The binder covers a largely helical surface of ADP-ribosylation factor-like protein 2-binding protein from Nematocera, where acidic side chains lie among hydrophobic ones. It is a nanobody, numbered sequentially rather than by an antibody scheme. All structures are computed, and every verdict on binding is a prediction from a modelled interface, not a measurement.

Target: MDFEENLIKRQNSTEYFDTVIGHIEDIVIGEEFQTLVNQFMDCYYLVFEPGEENKIAYTEIYQKYQFLVETFIVESLNDRMRNMFDMERFARELENRRSAQLDGEIFELLYTLTDFLTFKEMLLDYKSFKEGAYDELSKDFSVTGLQKQP

Starting design: EVQLVESGGGLVQAGGSLRLFCAASGFTFQFRTIAWLRQAPGKRREWVATISPDEDTDYADSVKDRFTISRDNAKNTVSLQMNSLKPEDTAIYFCARPPFLPLGLDRELFPYWGQGTQVTVSS

Co-folded model of the target and the binder:
Amino acid sequence: MDFEENLIKRQNSTEYFDTVIGHIEDIVIGEEFQTLVNQFMDCYYLVFEPGEENKIAYTEIYQKYQFLVETFIVESLNDRMRNMFDMERFARELENRRSAQLDGEIFELLYTLTDFLTFKEMLLDYKSFKEGAYDELSKDFSVTGLQKQP
Amino acid sequence: EVQLVESGGGLVQAGGSLRLFCAASGFTFQFRTIAWLRQAPGKRREWVATISPDEDTDYADSVKDRFTISRDNAKNTVSLQMNSLKPEDTAIYFCARPPFLPLGLDRELFPYWGQGTQVTVSS
């Protein structure tokens, strides 16, 4: 493989990765995706407990999460990319890259698909919210501090 | 158990500098966004700065260009370098972990924060 062919393949790889990430950003900020994840958490948040013990049920629930979210994202990506999306290619390119141009909050979400402890933290954060842990905090917090307005 | 422990606060003259540190444990620090908040006497708690897992940073307008947030994932620490300090920066500073984006939670809610470290800027 000569030098010019390597450069072209690297350029195509960068273009592909950035395209996929852009579509993922659009998908995960959408109401359909957020509803999907919130409904999943509504079904399972009570099962999760803080602590170091990771029950067998957690693994089964995590596999359901991965399947549900990956299926939704893949179907949405295939629709947007005319069936040109390749999950194995994207996963390899993700391992080899940092994205300086993307919102770090999106990567937080993507880490829930690849790291079980991060997924468990998401469920426990949701559980805290559902159990009313946030109510007193919101009364003391300044809205202008985050500057994330509609 | 999630723990966030702030340090580095103290008394400093206006125009001076101070560096705060936050030691984190009990969660996947390298994959989570961390924030600095502050609360001045008699005022509501306000956001100061955030740093994402990929080191993307954001700042409140009142501290922009004077404060710098950074992280060290190997040590599970976040720091806040504060330059050109003003008496208005006098507050208790808290390190906090915001909730995940897709949770239907207000990202302005911070269920996990430390005990805080006092910063006092004298005129």

Each mutant is built on and compared with the incumbent, the best design so far. Edited residues always belong to the binder.

## Mutant 1

What do Phe31→Met in CDR1 and Tyr112→Lys in CDR3 do?

Result: Predicted affinity is far lower. Phe31 originally rests against target Tyr111 and Asp115, while Tyr112 hardly reaches the target. Lost aromatic packing may matter, but the mutant cannot be placed reliably.

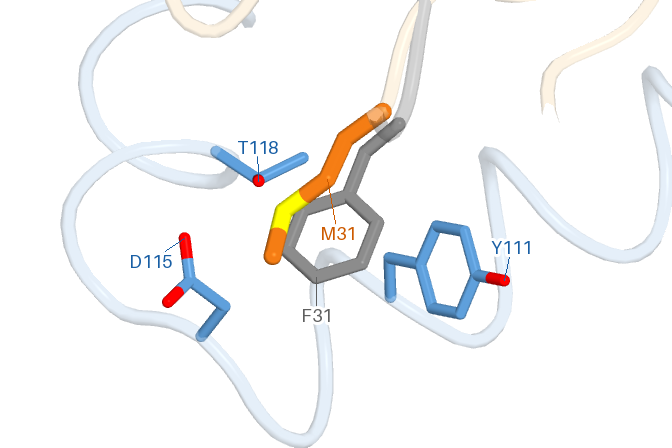
Phe31→Met near target Tyr111 and Asp115, with the old side chain gray, the new orange and target residues blue. These views use one predicted model apiece and draw its polar contacts as dashes; the text goes by what most predictions agree on, which may be fewer bonds.

## Mutant 2

How do Phe31→Arg and Arg32→Lys fare?

Result: They are predicted to weaken binding. Arg32 forms salt bridges with target Glu108, Glu121 and Asp125. Lysine keeps the charge but may span these acids less well; the new pose is uncertain.

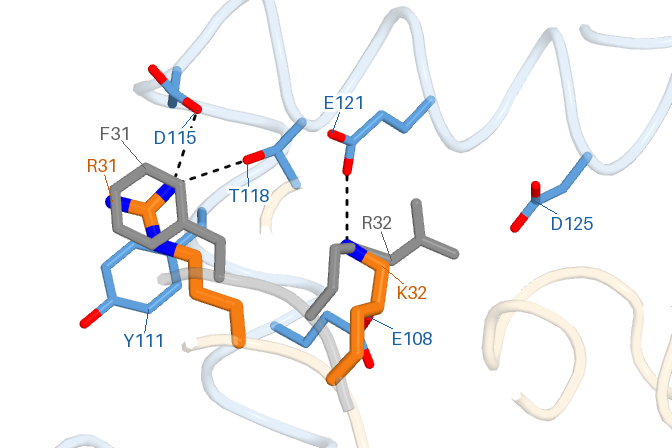
Phe31→Arg and Arg32→Lys near target Tyr111, Glu121 and Asp125.

## Mutant 3

What follows from Phe31→Trp, Pro53→Asn, Asp56→Tyr and Phe100→Tyr, spanning all three CDRs?

Result: The mutant underperforms heavily in silico. Pro53 and Phe100 both lie against target Glu108 beforehand, with Phe100 also reaching target Thr112 and Met122. Without a dependable new pose, the cause stays open.

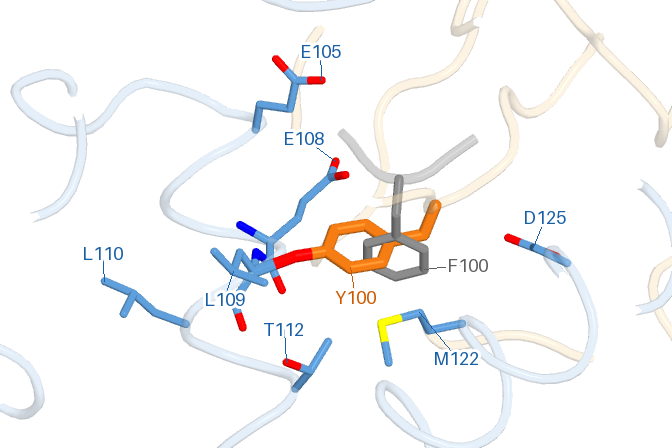
Phe100→Tyr near target Glu108, Thr112 and Met122.

## Mutant 4

What if CDR3 takes Pro99→Tyr and Pro102→Phe?

Result: Predicted affinity is much higher, and both edits are kept. Tyr99 packs against target Asp125 and Phe129, where proline offered little. Phe102 gives up target Val37, keeps Leu109 and adds Glu108, Thr112 and Met122. The larger rings plausibly fill space better as the binder shifts.

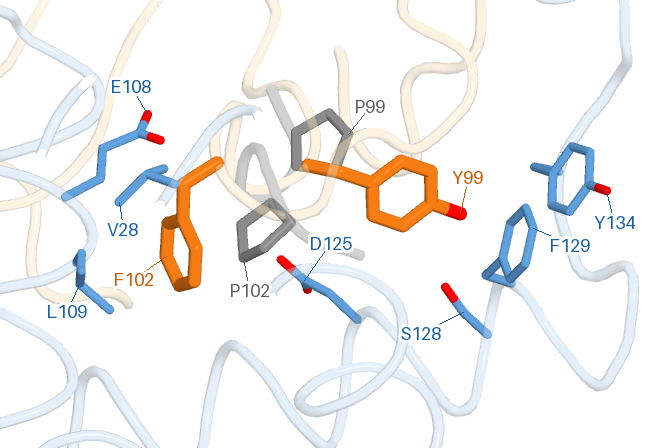
Pro102→Phe and Pro99→Tyr near target Leu109, Asp125 and Phe129.

## Mutant 5

How about Thr28→Leu, Asp54→Gly, Asp56→Thr and Leu101→Ser?

Result: Modelled binding is far weaker, with no trustworthy pose. In the incumbent, Thr28 of CDR1 hydrogen-bonds to target Thr118 and Glu121. Leucine lacks the necessary hydroxyl, which may contribute.

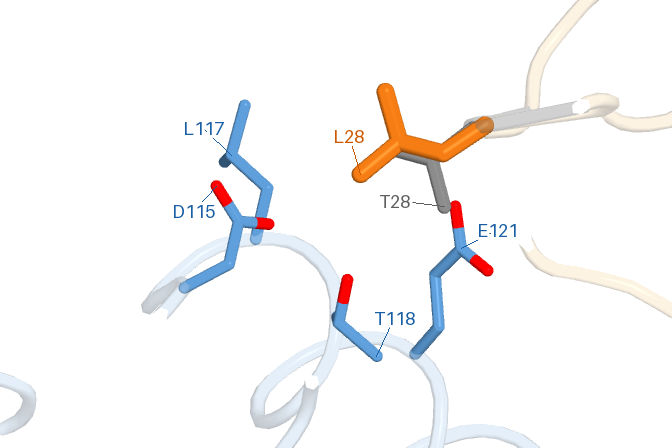
Thr28→Leu near target Leu117, Thr118 and Glu121.

## Mutant 6

What comes of Phe31→Ile, Asp54→Val, Arg107→Tyr and Tyr112→Arg?

Result: Predicted affinity drops sharply. Arg107's salt bridge to target Glu105 gives way to tyrosine packing against target Gln147, and binder Thr28 loses its bond to target Thr118. These polar losses may outweigh the new packing.

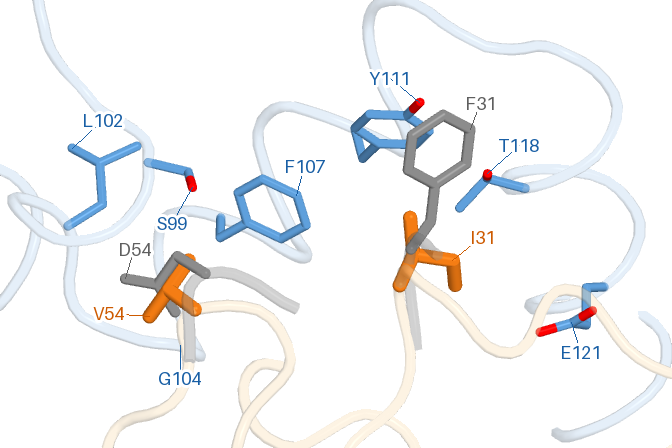
Asp54→Val and Phe31→Ile near target Phe107 and Tyr111.

## Mutant 7

Where do Phe31→Val, Ser52→Tyr, Asp54→Gly and Leu109→Lys lead?

Result: This mutant outperforms in silico and becomes the incumbent. Val31 and binder Pro53 now meet target Phe107, while Lys109 surrenders most of leucine's packing around target Phe129 and Tyr134. The binder repositions, and no single contact explains the gain.

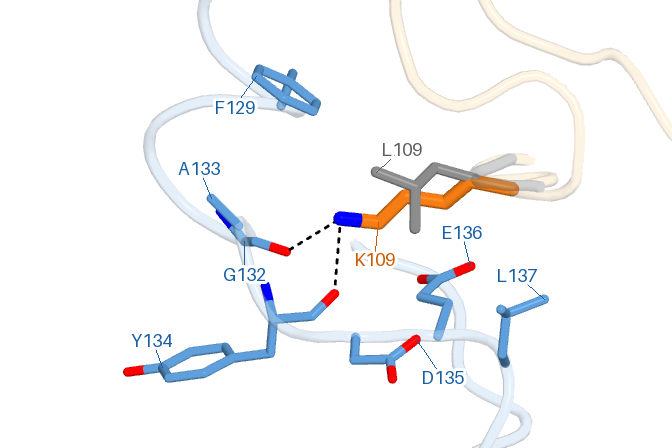
Leu109→Lys near target Phe129, Tyr134 and Glu136.

## Mutant 8

What happens with Val31→His, Gly104→Arg, Asp106→Leu and Phe110→Tyr?

Result: The set is predicted to strengthen binding and is carried forward. His31 keeps target Tyr111 and adds a hydrogen bond to target Thr118. Arg104 reaches target Ile29 and Gln34, where glycine had no stable contact, and Leu106 settles against target Phe129. Removing negative charge may also suit this acidic surface.

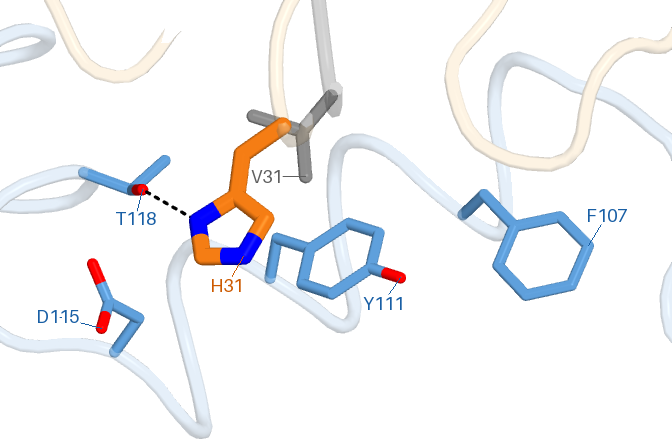
Val31→His near target Tyr111, Asp115 and Thr118.

## Mutant 9

What do Tyr99→Pro and Leu101→Ser change?

Result: Predicted affinity holds about level, so the incumbent stays. Pro99 loses tyrosine's packing, while Ser101 adds a hydrogen bond to target Glu108. Either these offset each other, or Tyr99 contributes little here.

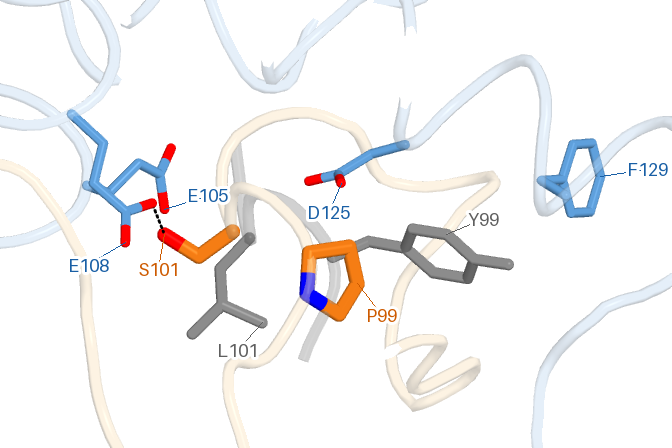
Leu101→Ser and Tyr99→Pro near target Glu108, Asp125 and Phe129.

## Mutant 10

How do Arg32→Asn, Arg97→Phe, Leu106→Tyr and Arg107→Leu compare?

Result: They are predicted to weaken binding greatly, and no reliable pose emerges. The three arginines had paired with target Glu121, Asp125 and Glu105, so lost charge complementarity is a likely cause.

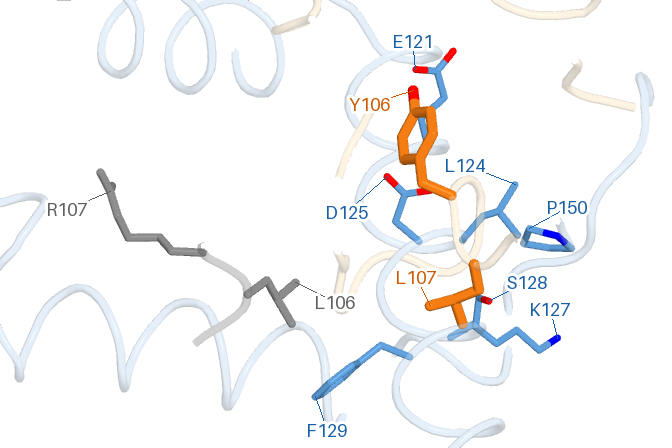
Leu106→Tyr and Arg107→Leu, overlaid on the incumbent's pose, with target Asp125 and Phe129.

## Mutant 11

What about His31→Met with Tyr99→His?

Result: Computed affinity is far lower. Met31 lacks the hydrogen bond to target Thr118, and His99 leaves target Asp125 and Phe129. Since Pro99 gave up that packing without a net penalty, its loss alone seems an insufficient explanation.

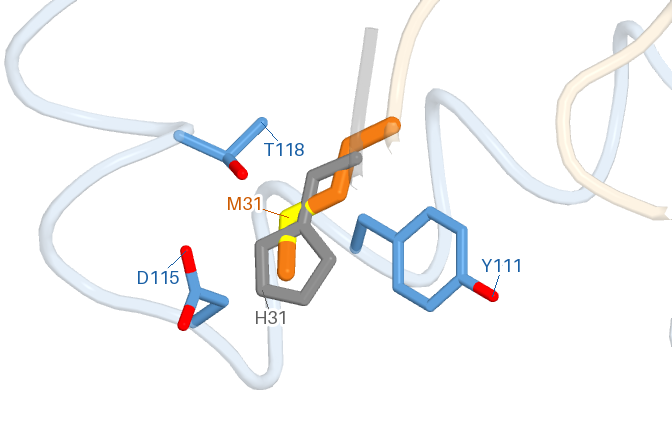
His31→Met near target Tyr111, Asp115 and Thr118.

## Mutant 12

How does CDR3 respond to Tyr99→Phe, Phe100→Tyr, Leu101→Ser and Arg104→Leu?

Result: The mutant underperforms in silico. The edited positions keep their contacts, and Tyr100 adds a hydrogen bond to target Thr118's backbone, but binder Phe102 loses its backbone bond to target Glu108. Accommodating the hydroxyl may displace the loop.

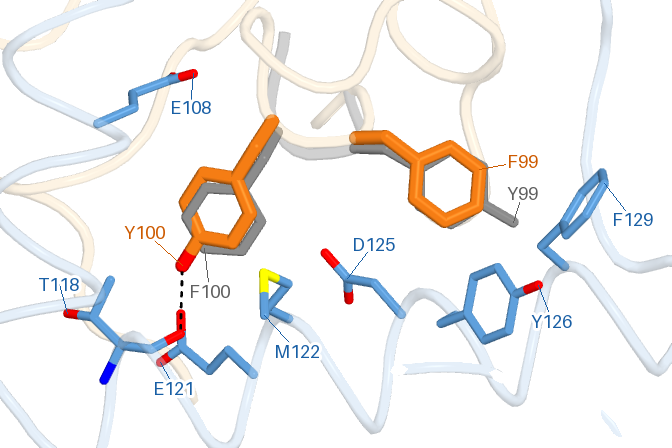
Phe100→Tyr and Tyr99→Phe near target Thr118, Met122 and Phe129.

## Mutant 13

What is the effect of Gln30→Arg, Leu101→Ser, Leu103→Asn and Glu108→Gly?

Result: Modelled binding is essentially unchanged, and the edits are dropped. Asn103 trades leucine's packing against target Val37, Met41 and Met122 for a hydrogen bond to target Asn38. Gly108's new backbone bond to target Leu137 may help compensate.

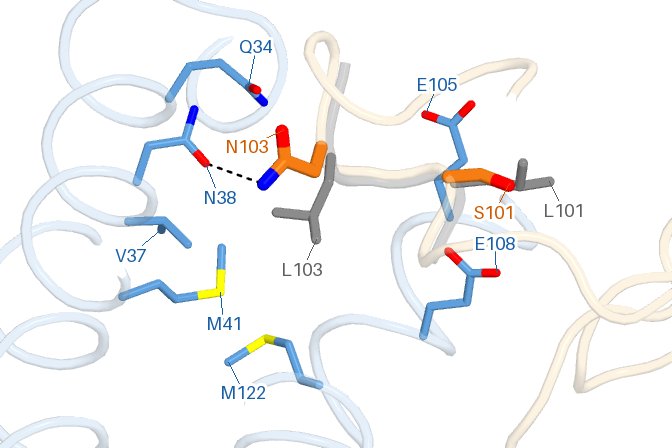
Leu103→Asn and Leu101→Ser near target Asn38, Met41 and Glu108.

## Mutant 14

Where do His31→Tyr, Thr33→Ser, Tyr99→Phe and Leu101→Ser leave the design?

Result: It roughly ties in silico, leaving the incumbent in place. Ser33 preserves threonine's bond to target Glu108, and Phe99 still lies against target Phe129. Tyr31 forgoes the bond to target Thr118, suggesting that bond is dispensable in this combination.

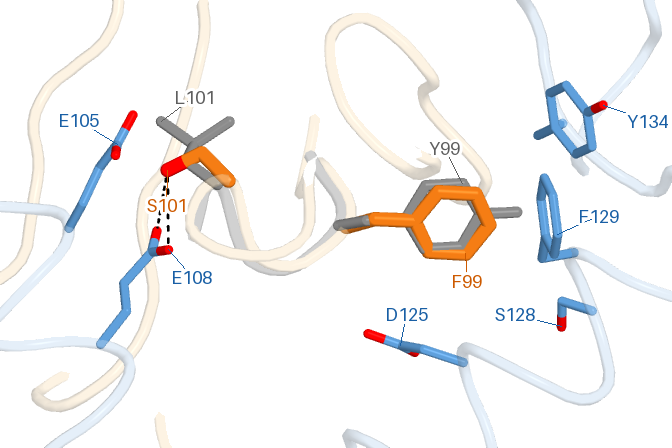
Tyr99→Phe and Leu101→Ser near target Glu108, Phe129 and Tyr134.

## Mutant 15

What do Thr28→Ser, Gln30→Arg, Thr33→Ser and Phe100→Tyr bring?

Result: Predicted affinity is lower. Ser28 still bonds to target Glu121 but loses target Leu117 and Thr118. The edits at 30 and 33 appeared in neutral mutants, so suspicion falls on Ser28, Tyr100 or both.

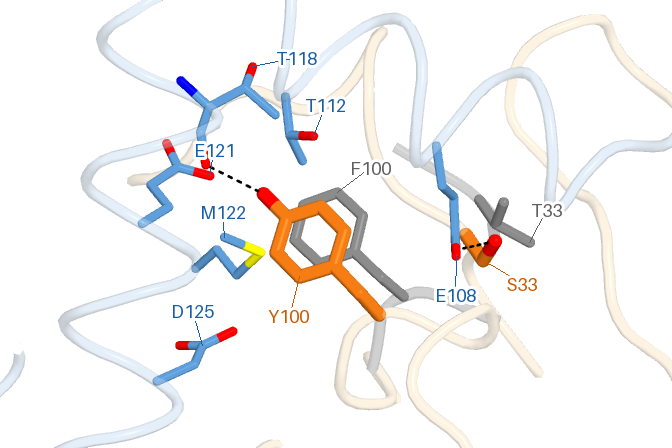
Phe100→Tyr and Thr33→Ser near target Glu108, Thr118 and Met122.

## Mutant 16

How do Arg104→Ser and Leu105→Gln perform?

Result: Predicted binding barely moves, and the incumbent remains. Ser104 leaves target Ile29 but adds a side-chain bond to target Gln34, while Gln105 bonds to target Asn38, which leucine only grazed. This patch apparently accepts neutral polar residues.

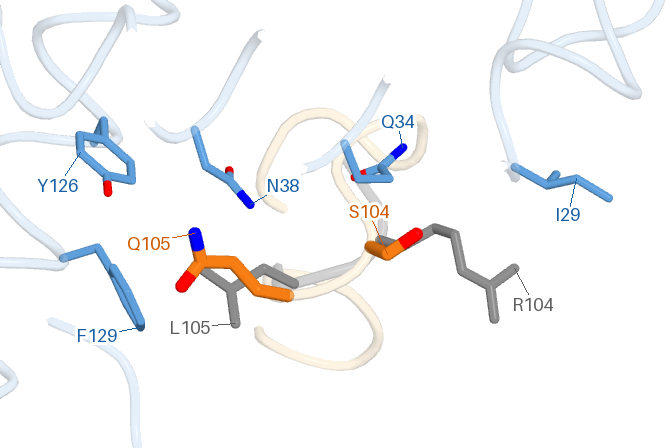
Arg104→Ser and Leu105→Gln near target Ile29, Gln34 and Asn38.

## Mutant 17

What if CDR1 takes Arg32→Asn and Thr33→Tyr?

Result: Binding is predicted to weaken severely, and the pose is unresolved. Asparagine cannot replace the salt bridges to target Glu121 and Asp125, and tyrosine may be too bulky where Thr33 bonded to target Glu108.

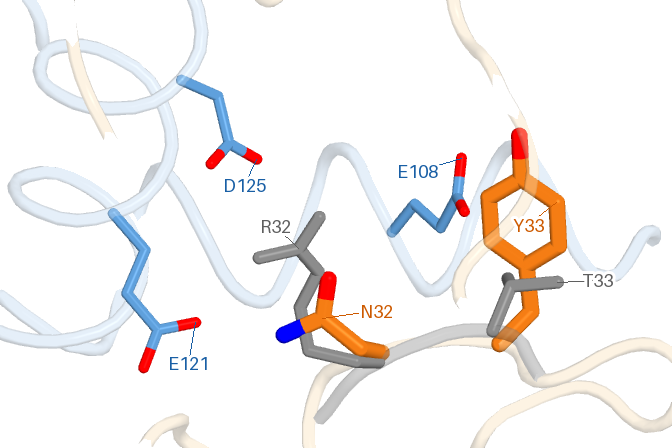
Thr33→Tyr and Arg32→Asn, overlaid on the incumbent's pose, with target Glu108, Glu121 and Asp125.

## Mutant 18

What follows from Tyr52→Arg, Tyr99→Arg, Leu101→Phe and Arg107→Tyr?

Result: The mutant underperforms by a wide margin in silico. Phe101 gains packing against target Val28, Ile29 and Ile106, but the salt bridges from binder positions 107 and 32 to target Glu105 and Glu121 disappear. Extra hydrophobic contact seemingly cannot make up for them.

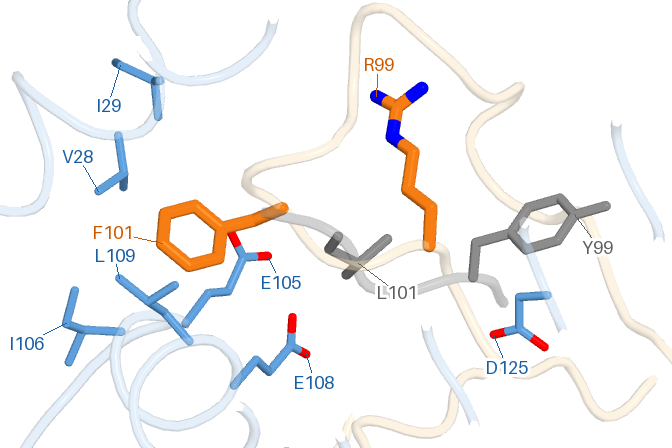
Leu101→Phe and Tyr99→Arg near target Val28, Ile29 and Glu108.

## The overall best

Mutant 8, which also carries edits from mutants 4 and 7, is the best design, with a confidently modelled interface and far higher predicted affinity than the start.

Final design: EVQLVESGGGLVQAGGSLRLFCAASGFTFQHRTIAWLRQAPGKRREWVATIYPGEDTDYADSVKDRFTISRDNAKNTVSLQMNSLKPEDTAIYFCARPYFLFLRLLREKYPYWGQGTQVTVSS

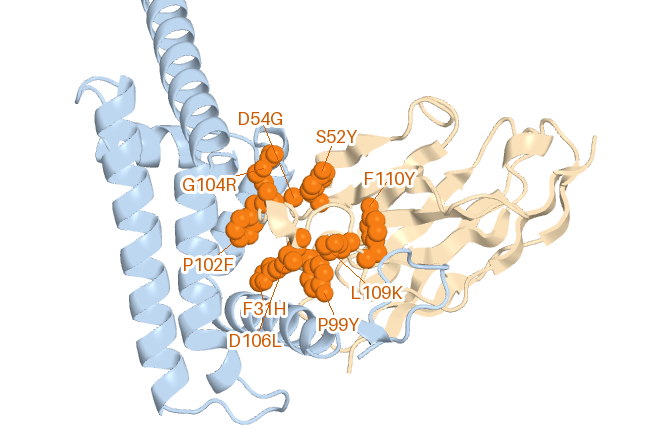
The final complex, with the target pale blue, the binder pale orange and side chains that differ from the start as orange spheres.

## What this target wants

The predictions favor arginines at binder positions 32, 97 and 107, facing target Glu121, Asp125 and Glu105. They also favor small hydroxyl side chains in CDR1: threonine at 28, and threonine or serine at 33. In CDR3, phenylalanines at 100 and 102 supply packing around target Glu108 and Thr112.

Binder position 31 does well with histidine against target Tyr111, and 106 with leucine against target Phe129. Position 99 accepts tyrosine, phenylalanine or proline, while 101 and 103 to 105 tolerate polar residues.

Because edits always come in groups, individual preferences are inferences. Still, the predictions argue against replacing Thr28 or the salt-bridging arginines, and against methionine at 31, histidine or arginine at 99, and tyrosine at 100.